Q: The target is the ribonuclease VapC from Pseudomonadota: MRYMLDTNICIYLIKNDPAHVAKKFAHLNYGDAVISVITLAELRFGAFISKYREQEEQAILGLLEDIPVLSFDETITFSYAKLRAAIPDRRKDALDRLIAAHAVAADCILVTNNEADFKDYPNLTWENWVSGC

The starting nanobody, numbered sequentially along its chain: QVKLEESGGGLVQAGGSLRLSCAASGRTYSIRATGWFRQTPGKERELVAAIKSIGGRTHYADSVKGRFTISRDNAKSTVYLQMNSLKPEDTAVYYCAARDRSPEYSYWGPGTQVTVSS

A: All structures and outcomes here are computed, so each verdict reflects a predicted interface and not a measured affinity.

Q: The first round is Y105E, in the binder's CDR3, where the tyrosine has no steady contact with the target. What happens?

A: It underperforms the starting design in silico. The glutamate finds no steady partner either, but other contacts shift: binder R101 engages target Q58 and L61, while binder R32 lets go of Q58, L61 and G62. The effect seems indirect, perhaps a rearrangement of the loops. The starting design remains the parent, the best so far on which each round builds.

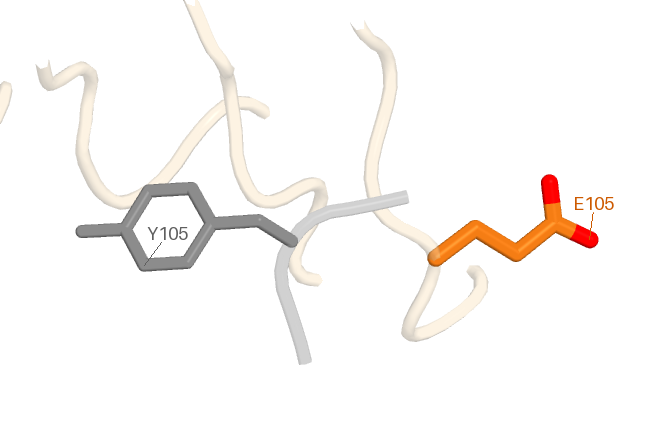
Y105E, with the old binder laid onto the new pose, the old side chain gray and the new one orange; target residues, blue in these close-ups, are too distant to be drawn. Throughout, dashed lines are the polar contacts of just the one model drawn; the discussion ignores those that don't recur across predictions.

Q: Next come Y29T and G55P. In CDR1, Y29 packs against target E54, Q55 and Q58 and hydrogen-bonds to E54. In CDR2, G55 grazes target L13, A22, F25 and A26.

A: The pair underperforms by a wide margin in silico, and no reliable pose emerges. Threonine offers less packing surface and proline restricts a flexible backbone, so either could be responsible.

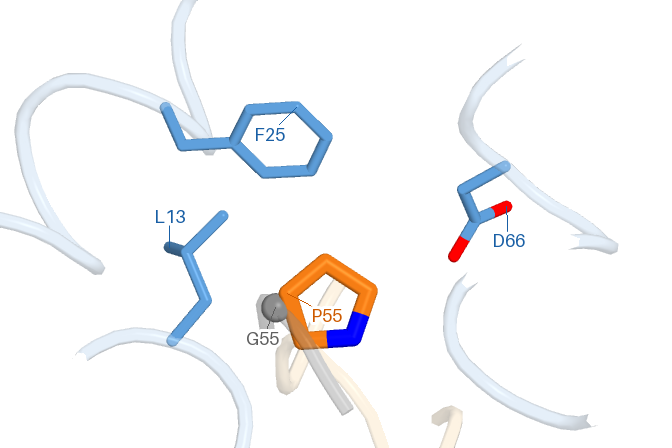
G55P, shown with target L13, F25 and D66.

Q: What about I54W with R57H, both in CDR2? I54 rests on target I14, A59, G62 and L63. R57 lies against F25 and D66, forms a salt bridge with D66 and hydrogen-bonds to the backbone of L28.

A: In silico, this variant greatly underperforms and cannot be placed with confidence. Histidine lacks arginine's reach and dependable charge, and tryptophan may be too broad for the patch, but the two effects cannot be separated.

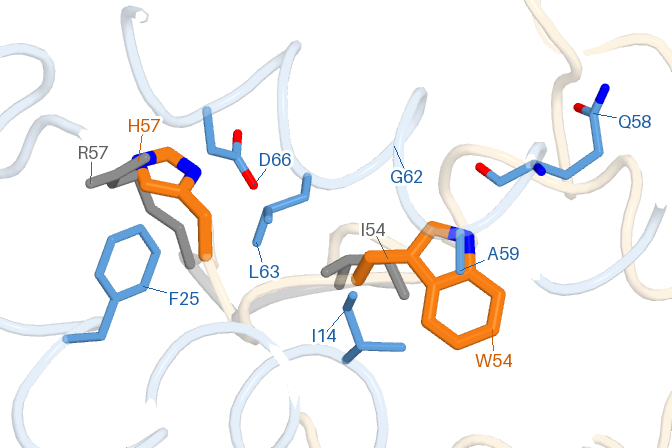
I54W and R57H, with target residues including I14, F25, L63 and D66.

Q: And I54F alone, changing the isoleucine on that largely nonpolar patch?

A: It underperforms the parent in silico. Phenylalanine keeps target I14, A59 and G62 but loses L63. This particular side chain may cover the patch less completely, despite being hydrophobic.

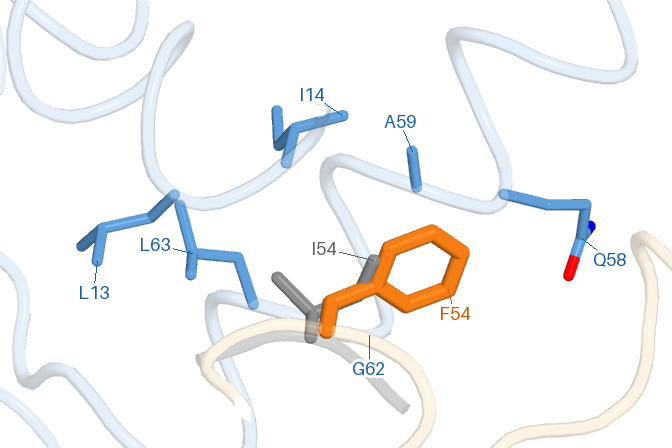
I54F among target L13, I14, Q58, A59, G62 and L63.

Q: Y29F removes the hydroxyl from the binder tyrosine that hydrogen-bonds to target E54 and lies along E54, Q55 and Q58. How does it fare?

A: It outperforms in silico and becomes the parent. The hydrogen bond goes, the ring keeps all three packing partners, and binder R72 gains a hydrogen bond to target N16. The ring's fit against the helix appears to matter more than the hydroxyl's bond.

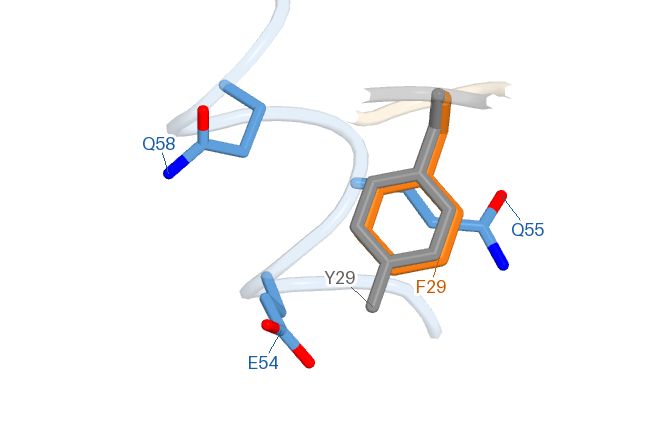
Y29F beside target E54, Q55 and Q58.

Q: The next round pairs R32K in CDR1 with R99V in CDR3. Both arginines form salt bridges with target E65, and R32 also hydrogen-bonds to Q58 and leans on L61, G62 and E65.

A: Together they underperform heavily in silico, with no dependable pose. Valine gives up a charge, while lysine keeps one but lacks arginine's flat, multiply bonding tip. Support around E65 probably suffers, though neither replacement can be singled out.

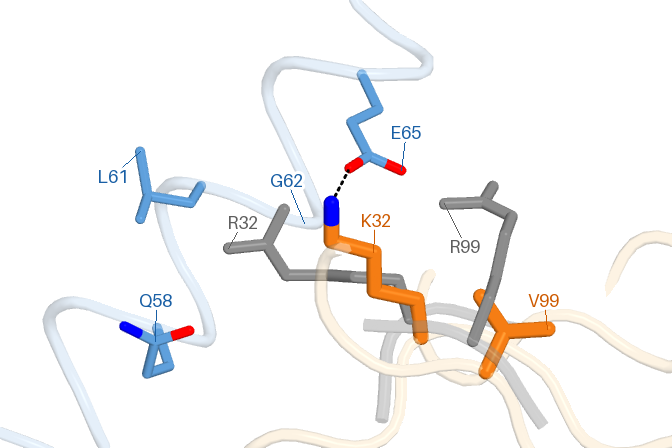
R32K and R99V, with target Q58, L61, G62 and E65.

Q: What does F29T do, given the phenylalanine's packing against target E54, Q55 and Q58?

A: The variant underperforms in silico. Threonine only brushes Q55, and binder R27 loses its salt bridge to target E54. The ring likely both covers the helix and helps position that nearby arginine, so F29 stays.

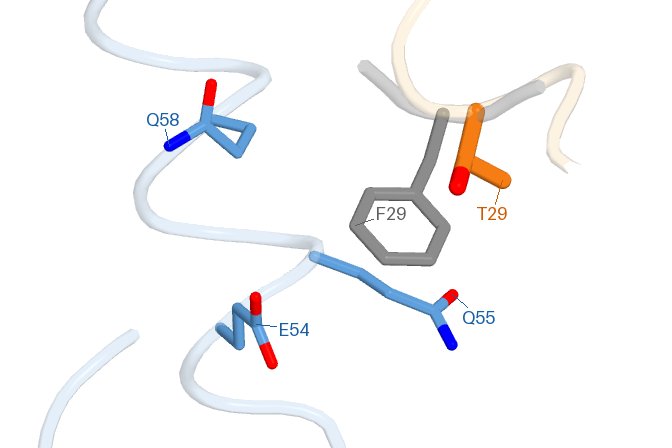
F29T next to target E54, Q55 and Q58.

Q: In CDR2, K52 forms salt bridges with both target E65 and D66. What comes of K52L?

A: Leucine underperforms severely in silico, and the pose becomes uncertain. A nonpolar side chain cannot pair with two adjacent carboxylates, which suggests that the lysine's charge helps anchor the binder.

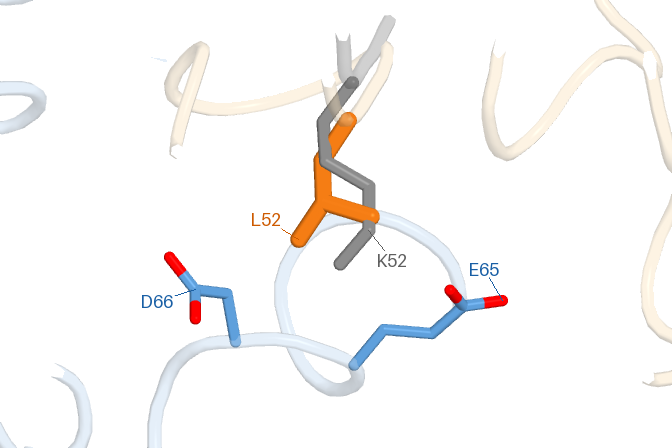
K52L with target E65 and D66.

Q: Now I54Y, again replacing the isoleucine that sits on target I14, A59, G62 and L63.

A: This one outperforms the parent in silico and is carried forward. Tyrosine keeps all four partners, including the L63 that phenylalanine lost. Elsewhere, binder N74 gains a hydrogen bond to the backbone of target K15, and binder R72 loses its bond to N16. Tyrosine may seat its ring more favorably, but no hydrogen bond from its hydroxyl appears, so the contacts only partly explain the gain.

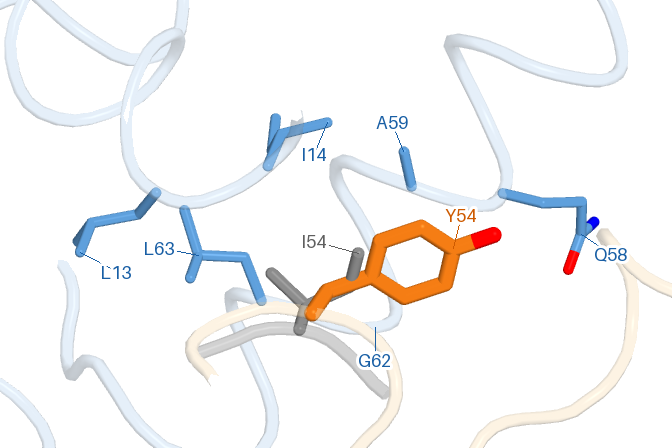
I54Y among target L13, I14, Q58, A59, G62 and L63.

Q: What about R32W? The arginine hydrogen-bonds to target Q58, lies over L61, G62 and E65, and pairs with E65's charge.

A: In silico it underperforms by a long way, yielding no trustworthy pose. Tryptophan cannot form the salt bridge, and in this parent's CDR1 its rigid ring may not settle well enough to compensate.

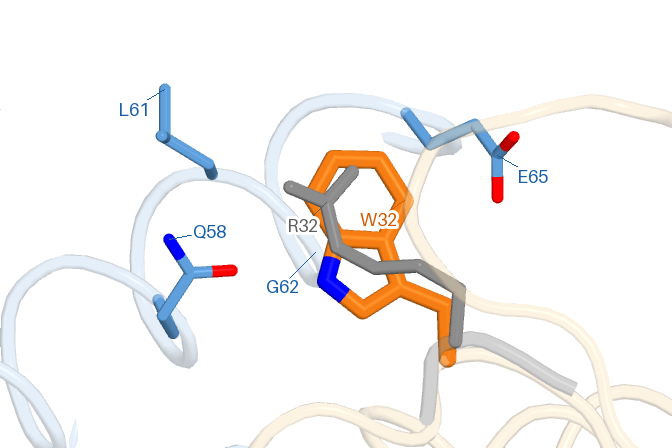
R32W with target Q58, L61, G62 and E65.

Q: R99H changes the CDR3 arginine whose contact is a salt bridge with target E65. What is the result?

A: It strongly underperforms in silico. Histidine holds no steady contact with the target, probably because it is shorter and mostly neutral. With no accompanying replacement, this round points to R99 itself as important.

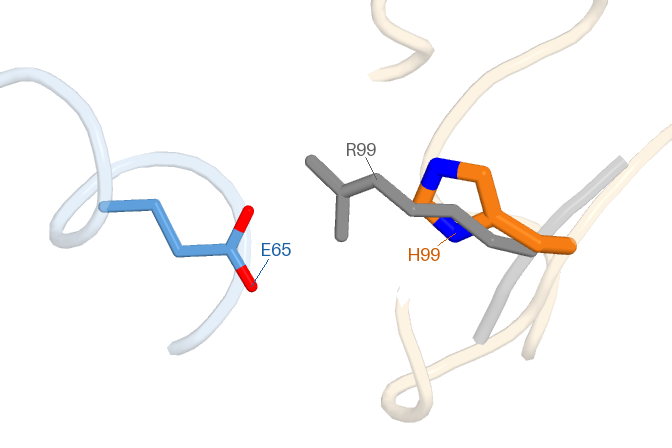
R99H and target E65.

Q: Then R32Q with K52P. R32 works along the target helix from Q58 to E65, and K52 bridges E65 and D66.

A: The combination underperforms drastically in silico, and its placement is unreliable. Two positive charges facing the acidic pair disappear, and proline may also distort CDR2. How much each contributes is unresolved.

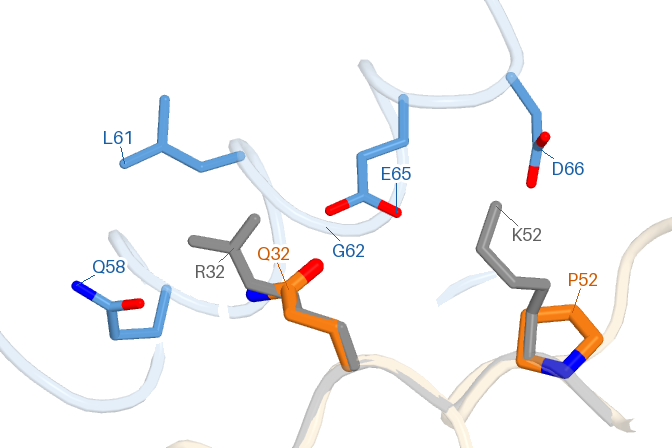
R32Q and K52P, with the variant laid onto the earlier design's pose, beside target Q58, L61, G62, E65 and D66.

Q: The next round combines S30I and R32W in CDR1. Binder S30 has no steady target contact, while R32 still touches Q58, L61, G62 and E65.

A: The pair outperforms in silico and becomes the new parent. W32 retains the hydrogen bond to target Q58 and the packing on L61, G62 and E65, without the salt bridge. I30 just grazes Q58. Binder K52 adds a hydrogen bond to the backbone of target G62, and binder N74 loses its bond to K15.

Q: How does that square with the earlier R32W round?

A: The parent is the same, so S30I makes the difference for tryptophan. Its slight target contact hardly explains that, but it may shape the loop so the ring lies well on the helix. S30I is never tried alone, so its value without W32 is unknown.

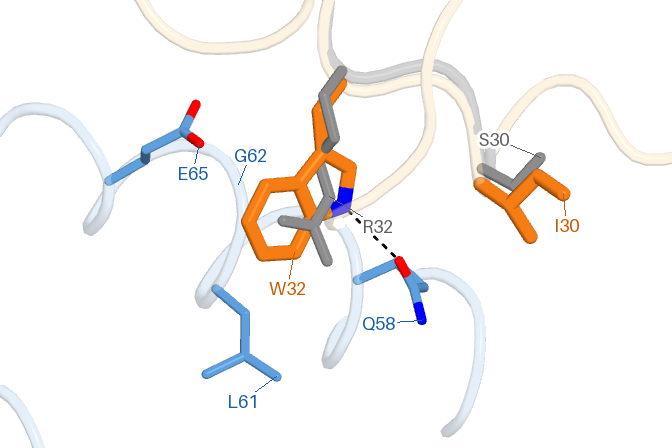
S30I and R32W, with target Q58, L61, G62 and E65.

Q: What about F29Y with G56S? F29 covers target E54, Q55 and Q58, and G56 in CDR2 lightly touches target A26.

A: They underperform the parent sharply in silico, and neither new residue keeps a steady target contact. The starting design accommodates Y29, so its hydroxyl is not an obvious explanation. Serine might disturb a turn that needs glycine, but this round isolates neither replacement.

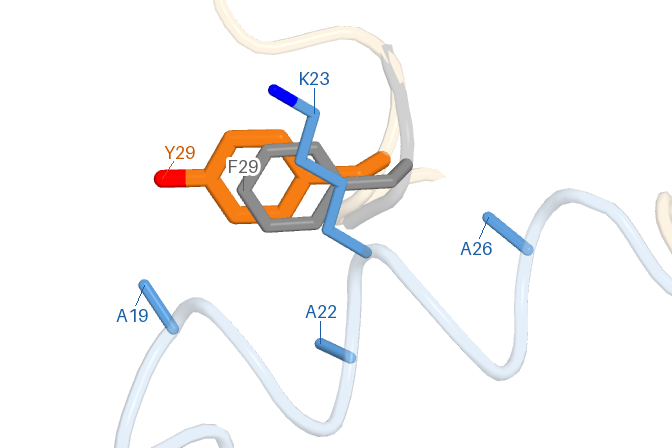
F29Y, with the old binder laid onto the new pose, near target A19, A22, K23 and A26.

Q: R27G and R99Q come next. R27 in CDR1 forms a salt bridge with target E54, and R99 forms one with E65.

A: In silico, the double replacement underperforms by a large margin, with no convincing pose. It removes charge pairs at both ends of the contacted helix stretch. Since R99H alone is already costly, the result does not establish how much R27 matters.

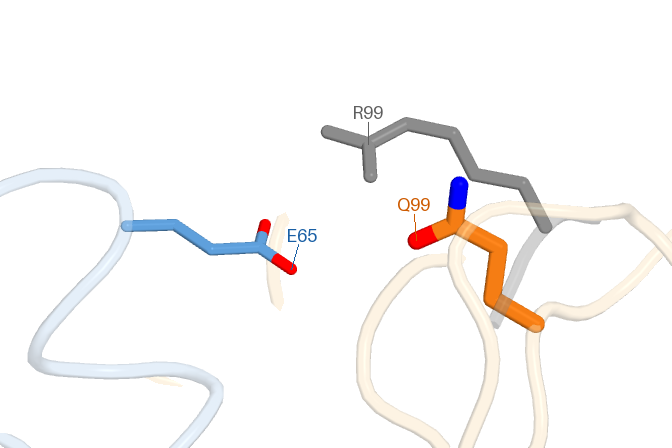
R99Q with target E65.

Q: In the current parent, R57 lies against target F25, A26 and D66 and hydrogen-bonds to the backbone of L28. What does R57S do?

A: It greatly underperforms in silico and leaves the pose in doubt. Serine is probably too short to span those surfaces and reach the backbone, and it puts no positive charge near D66.

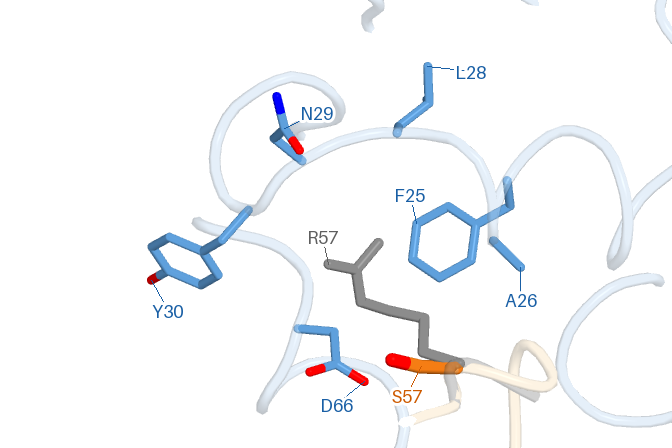
R57S, with the variant laid onto the earlier design's pose, near target residues including F25, A26, L28 and D66.

Q: And R57N, putting an amide in place of that same arginine against target F25, A26, L28 and D66?

A: Asparagine also underperforms heavily in silico, again without a reliable pose. Hydrogen-bonding ability alone seems insufficient. Arginine's length, charge or both are likely needed.

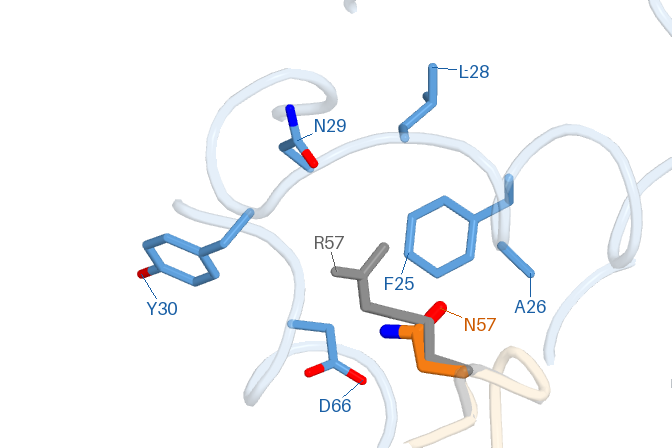
R57N, with the variant laid onto the earlier design's pose, near target residues including F25, A26, L28 and D66.

Q: Which design is best overall?

A: The one carrying Y29F, S30I, R32W and I54Y. It far outperforms the starting design in silico, and its interface is predicted with confidence.

Its sequence is: QVKLEESGGGLVQAGGSLRLSCAASGRTFIIWATGWFRQTPGKERELVAAIKSYGGRTHYADSVKGRFTISRDNAKSTVYLQMNSLKPEDTAVYYCAARDRSPEYSYWGPGTQVTVSS

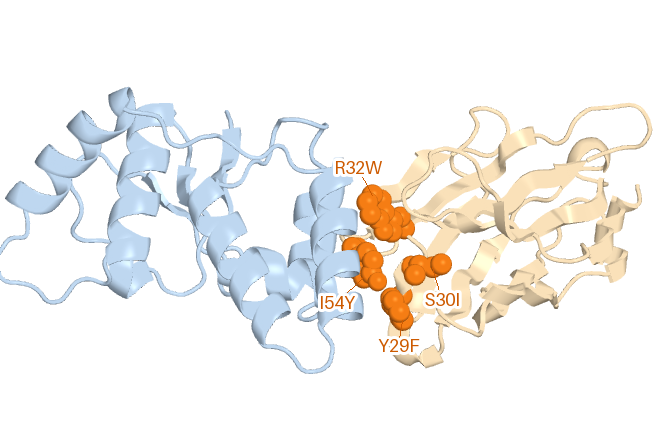
The whole final complex, with the target pale blue, the binder pale orange and the side chains that differ from the start as orange spheres.

Q: What does this target want from a binder?

A: The predictions favor aromatic packing along the target helix from E54 to D66, supported by positive charges. Binder position 29 does best with phenylalanine against E54, Q55 and Q58. Position 54 does best with tyrosine on I14, A59, G62 and L63. At position 32, tryptophan over L61, G62 and E65 is favored when I30 accompanies it; with S30, arginine is preferred.

Binder K52 suits the acidic pair E65 and D66, R99 supplies another charge at E65, and R57 reaches across F25 and A26 to the backbone of L28. Binder R27 pairs with target E54, though it is never changed alone.

The predictions argue against shorter or neutral side chains at binder positions 52, 57 and 99, threonine at 29, phenylalanine at 54 and glutamate at 105. Binder glycines 55 and 56 are prudent to keep, although the evidence against changing them comes only from paired replacements.